Biochemist: The target is bacterial methionyl-tRNA formyltransferase: MSTQPLRIIFMGTPAFAATTLQALIDGPDEVVAVITQPDRAKGRGKKLTPPPTKVVAEEAGIPVLQPTKIKTEEFRNGLLTYHPDLFVVAAYGRILPTSILDLAPMGCINVHGSLLPKYRGAAPIQRAIINRDKEVGVTIIQMNEGMDTGDILLKSSLKPTADETSGSLFIKLAQLGCEALVKAVKGLKEGTLIPVAQEHEQATNAPMFTKDDGCINWQKDAGELEGLIRGLDPWPSAFCFLDGKRLRLFSPEVVHKDSEHAPGVIIQADKRGILIACGNNCLLIRQIQPEGKKRMPVESFLCGCKLPSGTQLM

The starting design is a 67-residue minibinder: MEEFKFFKLTEEDYEEILKEFEEAMDEYRIKKDKDDDDEDDDEFFEEAMEILWMIMKKVIKRKRRRR

Co-folded model of the target and the binder:
């Protein structure tokens, strides 16, 4: 059994990737380079801001590469000078060419925030919550030319709580992903991992969301809306309109109740929340965020505003 | 083989991180509501997750300093 440190090239850009990069840096192997997307303008000033993985790499004194083109022989030859044993990829956001996939002797492994083949793509965490899955997790794959289609090396799962949001789940899956990655790298060094092909016919996609995806359609079933509200928390947030003003919705609960009211009509609003008729069953909203104000319990909102039965939400 | 040093987050850590994140997101959304700015949109998701990551990093660093 080898105890020799691996030379790892890490590829990844966003916050999720930064957590896994930190786990590798803290471990027994050597991260010899970090590849991340270029700095991007963000915020009100539109200042160029480094990606989270670049921040982590620079704090650790690790070389950072930010190529605009990754399919060139020049880039491939540059990577060879690091003598990598393994590539570790997390949320890099680009399909890798075979010239990179085949570069290191141990190949490329990827950390993905779902139980593959479910939720291939960019938004697996949000989609799992929206669909109200009873089991969620992370998958380590041996990458191939497809997006999230490679053979499975290791899975780890957990059960979401009833109140789980995409924000709360991100915390849990970042940790679970770090643990799974460390175990997978150890297994690769020991030669104990057995790749298992995905059941591709069972695959589902996880495309990104836009701001408009948060606009509530009250004609839908309360269960579907409950998942949507939790899955879009913290962003883009689910919202409706009250008297033409945006109202962000949080902390939903399905109430299994037949209603005489049309979808979107407030049945009752009191200290327990706002009860709203849906296409099927009712939805109790316990927290809201009026535009320009902090998120608050419904009880607090009602101190300054009446919400009579029959009020139509849009 | 040397044991891998890995920072583990307790249930209390997760609750602390989430509470601070909810407060930060209130501030973030209020600022976005006041500023009649460009609302493209995938940018905001990444910003939200970066806020969360910074909070996680702060909690992890604090735990390391106490050791």
């Amino acid at each position: 059994m080898s105890t020799q440190p691996l030379r790892i090239i890490f590829m990844g850009t966003p916050a999720f990737a930064a957590t896994t990069l930190q786990a590798l840096i803290d471990g027994p192997d050597e991260v010899v380079a970090v590849i991340t997307q270029p700095d991007r303008a963000k915020g009100r000033g539109k200042k160029l801001t480094p990606p989270p993985t670049k921040v982590v790499a620079e704090e650790a004194g690790i070389p950072v590469l930010q190529p605009t083109k990754i399919k060139t022989e020049e880039f491939r030859n540059g990577l060879l000078t690091y003598h990598p044993d393994l590539f570790v990829v997390a949320a890099y956001g680009r399909i890798l060419p075979t010239s990179i996939l085949d570069l290191a002797p141990m190949g490329c492994i990827n950390v993905h925030g779902s139980l593959l083949p479910k939720y291939r793509g960019a938004a697996p965490i949000q989609r799992a919550i929206i669909n109200r899955d009873k089991e969620v997790g992370v998958t380590i794959i041996q990458m191939n030319e497809g997006m999230d289609t490679g053979d499975i090396l290791l899975k780890s799962s957990l059960k979401p709580t009833a109140d789980e949001t995409s924000g709360s789940l991100f915390i849990k899956l970042a940790q679970l992903g770090c643990e799974a990655l460390v175990k997978a790298v150890k297994g690769l060094k020991e030669g104990t991992l057995i790749p298992v092909a995905q059941e591709h016919e069972q695959a589902t996609n996880a495309p990104m969301f836009t701001k408009d995806d948060g606009c509530i359609n009250w004609q839908k079933d309360a269960g579907e809306l409950e998942g949507l509200i939790r899955g879009l928390d913290p962003w883009p947030s689910a919202f409706c309109f009250l008297d033409g003003k945006r109202l962000r919705l949080f902390s939903p609960e399905v109430v299994h109740k037949d209603s005489e009211h049309a979808p979107g009509v407030i049945i009752q609003a009191d200290k327990r929340g706002i009860l709203i008729a849906c296409g099927n069953n009712c939805l109790l909203i316990r927290q809201i965020q009026p535009e320009g104000k902090k998120r608050m319990p419904v009880e607090s909102f009602l101190c300054g505003c009446k919400l009579p039965s029959g009020t139509q939400l849009m | 083989m040397e044991e891998f040093k890995f920072f583990k987050l307790t249930e209390e850590d997760y609750e602390e991180i989430l509470k601070e994140f909810e407060e930060a997101m209130d501030e973030y959304r209020i600022k976005k509501d006041k500023d009649d700015d460009d609302e493209d949109d995938d940018e905001f998701f990444e910003e939200a997750m970066e806020i969360l990551w910074m909070i996680m990093k702060k909690v992890i660093k604090r735990k390391r300093r106490r050791r």

How does it sit?

Structural biologist: Its first helix runs from target I171 past P234 to a basic patch around R248 and R295. The second touches target W235 and F170, and sets binder W53 against target A15 and P52. All structures and outcomes here come from comparing computed models, not from measurement.

Biochemist: The starting design is our reference. Is D35G with W53F a predicted gain, loss or neutral for binding?

Structural biologist: Neutral. Glycine gives up a loop salt bridge to target R44. Phenylalanine keeps most of tryptophan's packing, trading target V55 for T19, so a smaller aromatic ring seems adequate.

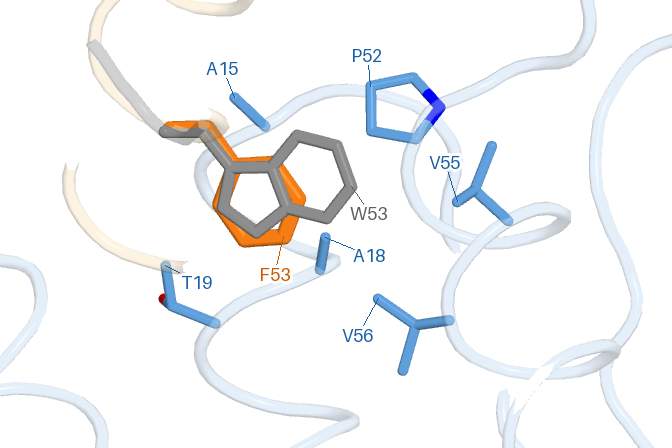
W53F near target A15, A18 and P52, with the old side chain gray, the new one orange and target residues blue. The close-ups each come from a single predicted structure, whose polar contacts are dashed; the text follows the consensus of the predictions, so the two can differ.

Biochemist: Suppose Y14F and E47R were present. Would predicted binding be poorer?

Structural biologist: No, about as good as before. Without its hydroxyl, the ring still lies against target I171 and K172, and adds S168. Arginine loses glutamate's hydrogen bond to the target's G43 backbone and finds no lasting partner.

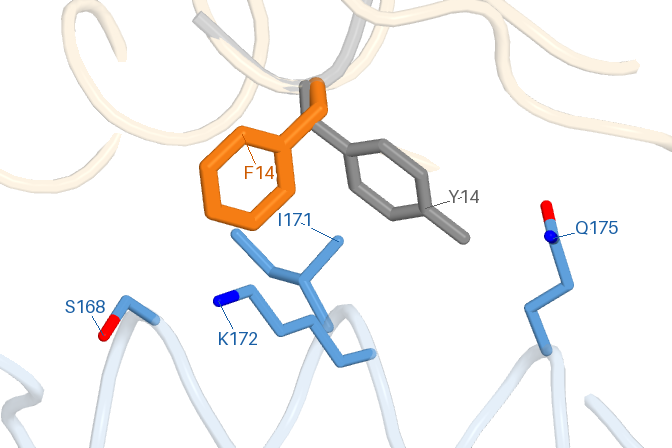
Y14F beside target S168, I171 and K172.

Biochemist: Is modelled binding better after K32D and E47D, or not?

Structural biologist: Not better; unchanged. Binder position 32, previously unengaged, forms salt bridges with target K211 and R248 and touches W235. Position 47 loses its bond to target G43 and only grazes K42. The added charge pairs bring no net benefit.

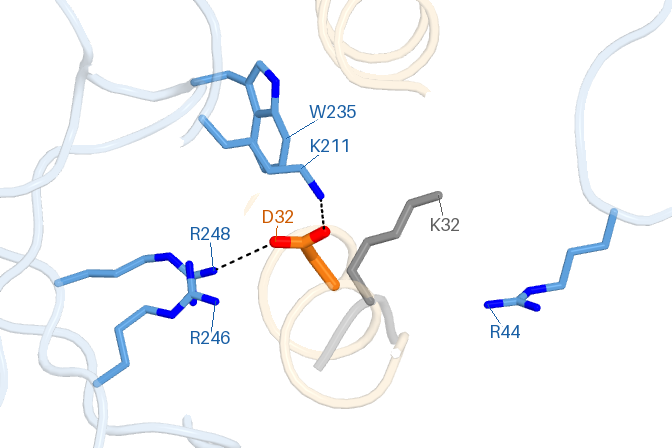
K32D with target K211, W235 and R248.

Biochemist: Assume F44V and L52F were introduced. Is binding predicted to drop?

Structural biologist: Yes, it's predicted to drop. Valine still meets target W235, but has less surface to offer. Phenylalanine at 52 keeps target F170 and I171 while losing G167, perhaps because the ring fits awkwardly. Either swap could be responsible.

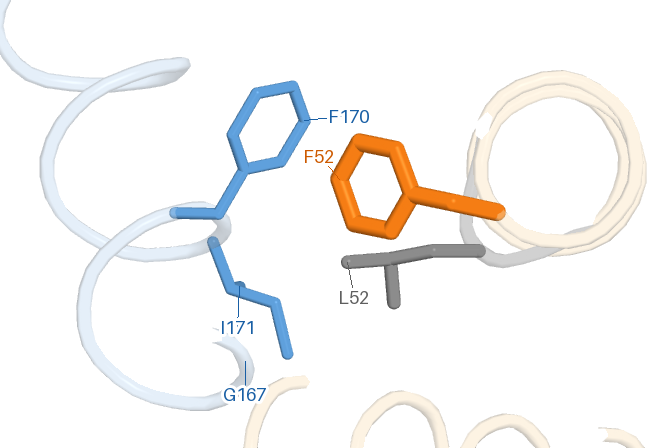
L52F beside target G167, F170 and I171.

Biochemist: How would you label the F21Y, M56V mutant: gain, loss or neutral?

Structural biologist: A predicted loss. Tyrosine rests on target P234 as phenylalanine does. Methionine reaches target F170 and I171, whereas valine only brushes I171. Shorter reach or the added hydroxyl may hurt; this pair can't separate them.

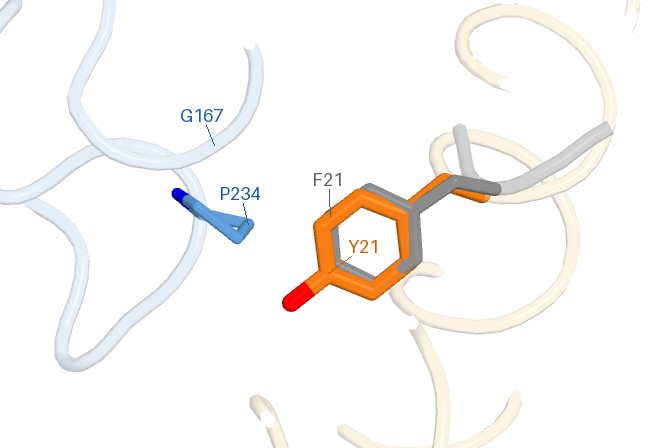
F21Y near target G167 and P234.

Biochemist: With E27L and D37S, would you expect a poorer binder?

Structural biologist: No, about as good as the reference. Salt bridges to target K294 and R44 disappear, suggesting they are dispensable. Leucine finds no stable contact, while the loop serine makes a backbone hydrogen bond with target K211.

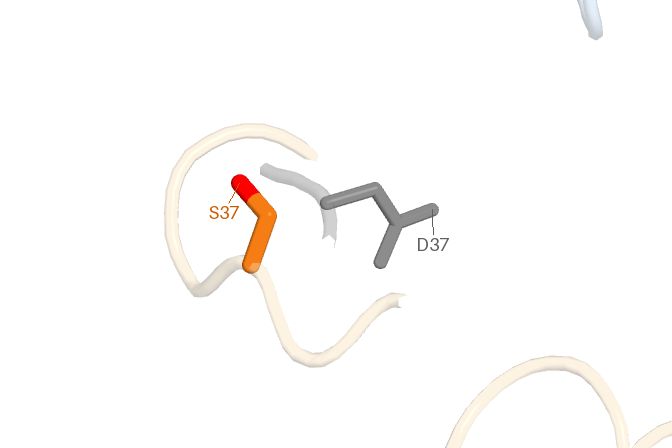
D37S, with the old binder laid onto the new pose and no target residue close enough to draw.

Biochemist: Does predicted binding improve after R29L and D33W?

Structural biologist: No, it's worse. Arginine hydrogen-bonds to target Q289 and the P234 backbone; leucine merely touches target R248. Tryptophan lies against target K211, R246 and R248, but forfeits aspartate's salt bridges to both arginines and its bond to the target's G292 backbone. Stripping so much of this polar network plausibly explains the loss.

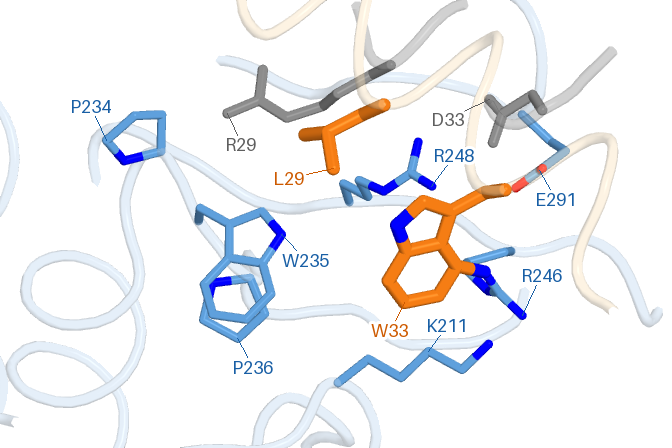
R29L and D33W among target K211, P234, R246 and R248.

Biochemist: Take F44Y with F45M. Is binding predicted to fall?

Structural biologist: No, it's predicted to stay level. Tyrosine shifts from target W235 to K211. Methionine keeps target W235 and exchanges Q126 for M208, so a flexible hydrophobic chain appears able to replace that ring.

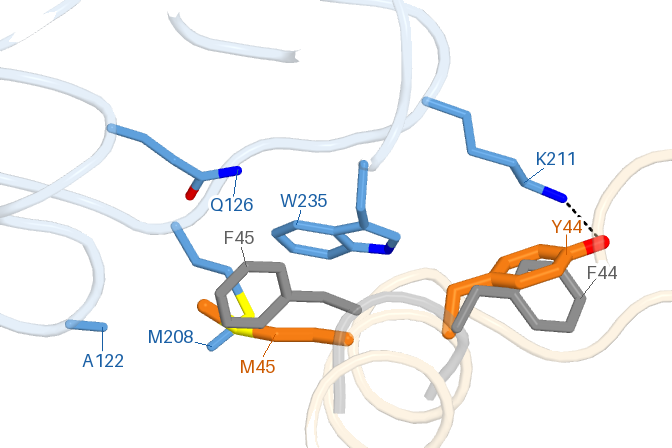
F44Y and F45M near target Q126, M208, K211 and W235.

Biochemist: Gain, loss or neutral for Y14A with D33F?

Structural biologist: Neutral, by prediction. Alanine gives up most of the packing on target I171 and K172. Phenylalanine stays against target E291 and G292 without aspartate's salt bridges or hydrogen bond. Relieving repulsion from target E291 may compensate, but the contacts don't fully explain this tolerance.

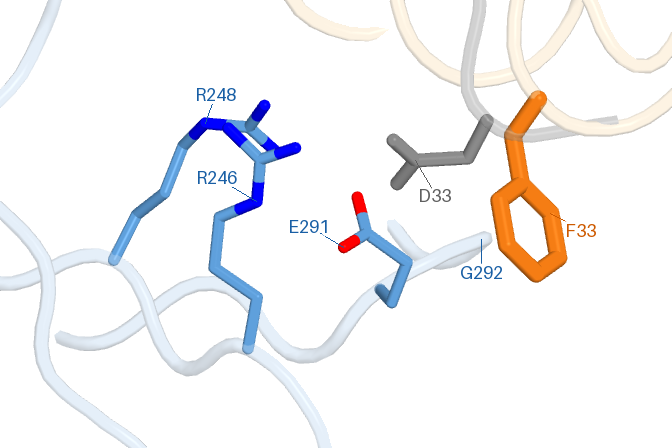
D33F with target R246, R248, E291 and G292.

Biochemist: Suppose the mutant carried F44E and E46L. Would it be a poorer binder?

Structural biologist: No, it's predicted to be a better one, and becomes the reference. Glutamate at 44 keeps the contact with target W235, hydrogen-bonds to it, and forms a salt bridge with target K211. Leucine at 46 drops the bridge to target R40 and just skims P14. The new polar pairing is the likelier cause, though neither swap appears alone.

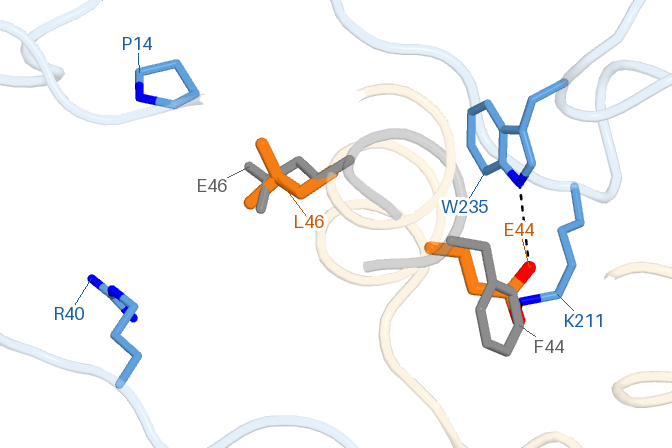
F44E and E46L with target P14, R40, K211 and W235.

Biochemist: On that new reference, is computed binding better after L18H and R29L?

Structural biologist: Not better; about unchanged. Histidine retains target S168 but loses I171. Leucine again sheds arginine's hydrogen bonds, along with its likely repulsion from target R248 and R295. So R29L need not be costly, at least here, with binder D33 intact.

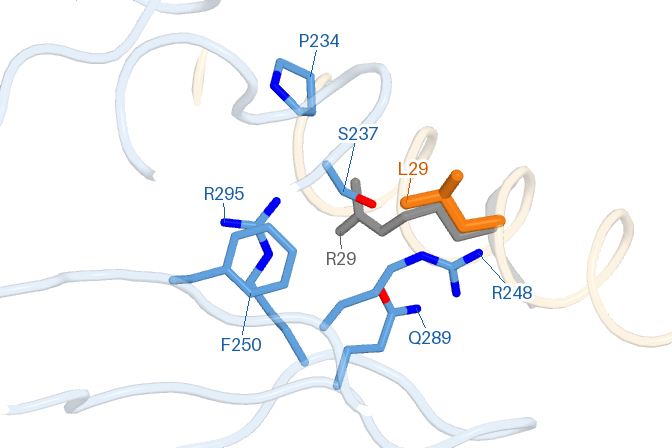
R29L near target P234, R248, F250 and Q289.

Biochemist: Assume D26S and L52I go in. Is binding predicted to drop?

Structural biologist: No, it's predicted to rise, and both swaps join the reference. Serine keeps the hydrogen bonds with target Q289 and R295, though the R295 salt bridge goes. Isoleucine holds target F170 and I171 and regains G167. Binder R29 also picks up a hydrogen bond to target S237, and binder D33 one to target G292. Both helices may seat better, but I can't divide the credit.

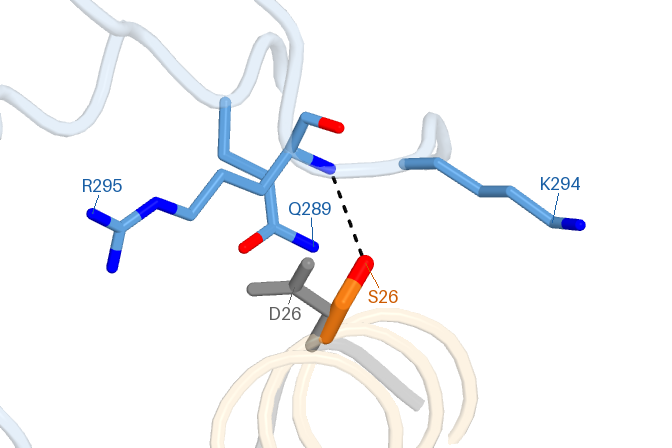
D26S beside target Q289, K294 and R295.

Biochemist: What label does I30V with M49D get?

Structural biologist: Neutral in the models. Valine covers the same target loop, G292 to K294. Position 49 leaves target F170 for P14 and A15, where aspartate hydrogen-bonds to the A15 backbone. That may offset the lost packing and binder R29's lost bonds to target S237 and Q289.

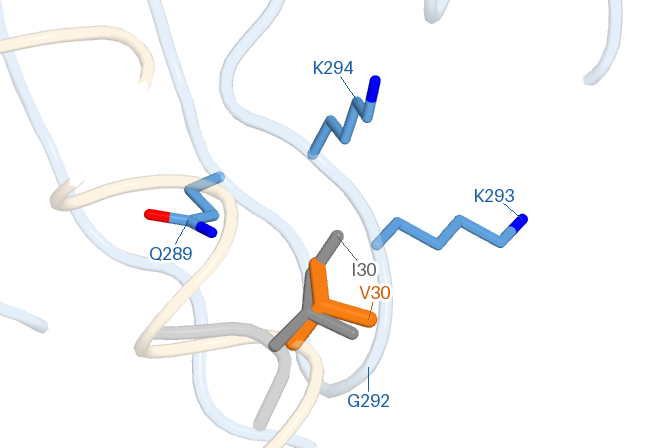
I30V along target G292, K293 and K294.

Biochemist: Suppose F7M and M25V were present. Would predicted binding be poorer?

Structural biologist: Yes, far poorer. Loop position 7 trades packing on target Q175 for a backbone hydrogen bond. Valine still touches target P234, but nearby binder R29 loses target S237 and F250. Valine is shorter and less comfortable in a helix than methionine, which might matter, although the contacts don't explain so large a drop or single out either swap.

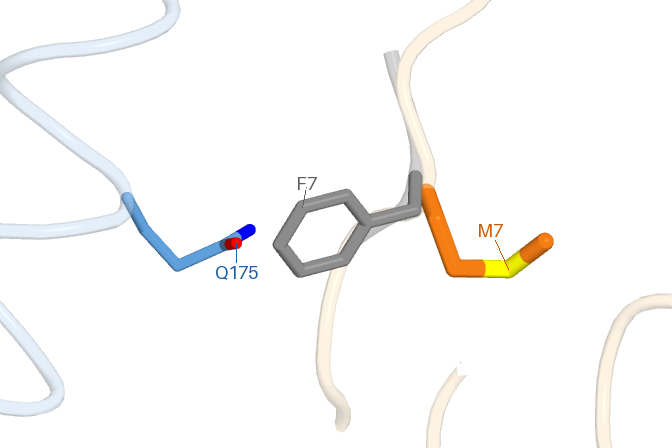
F7M beside target Q175.

Biochemist: Which design comes out best overall?

Structural biologist: The one carrying D26S, F44E, E46L and L52I. It is predicted to bind better than the start, with a confidently modelled interface: MEEFKFFKLTEEDYEEILKEFEEAMSEYRIKKDKDDDDEDDDEEFLEAMEIIWMIMKKVIKRKRRRR

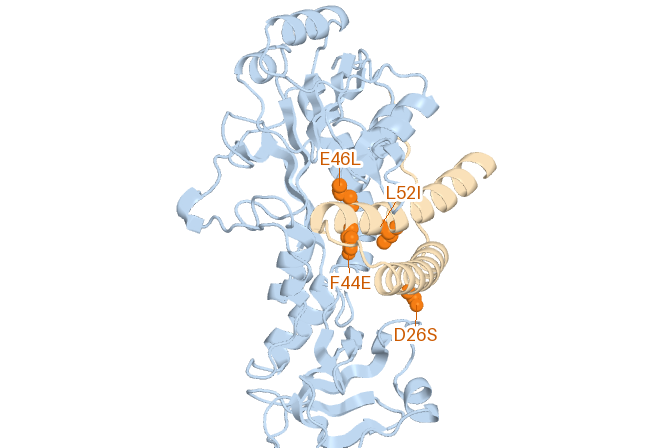
The final complex, with the target pale blue, the binder pale orange and side chains that differ from the start as orange spheres.

Biochemist: So what does this target want from a binder?

Structural biologist: The predictions favor hydrophobic packing flanked by well-placed polar groups. Binder I52 and M56 cover target F170 and I171, binder F21 and M25 meet target P234, and an aromatic at 53 sits against target A15 and P52. The favored design pairs glutamate at 44 with target K211 and W235, alongside leucine at 46. It has a small hydrogen-bonding residue at 26, and keeps binder R29 and D33 engaged around target R248.

The models tolerate losing several salt bridges, and adding more doesn't automatically help. They disfavor making both 29 and 33 hydrophobic as in R29L with D33W, combining F44V with L52F, combining F21Y with M56V, and above all F7M with M25V. Each warning applies to the pair.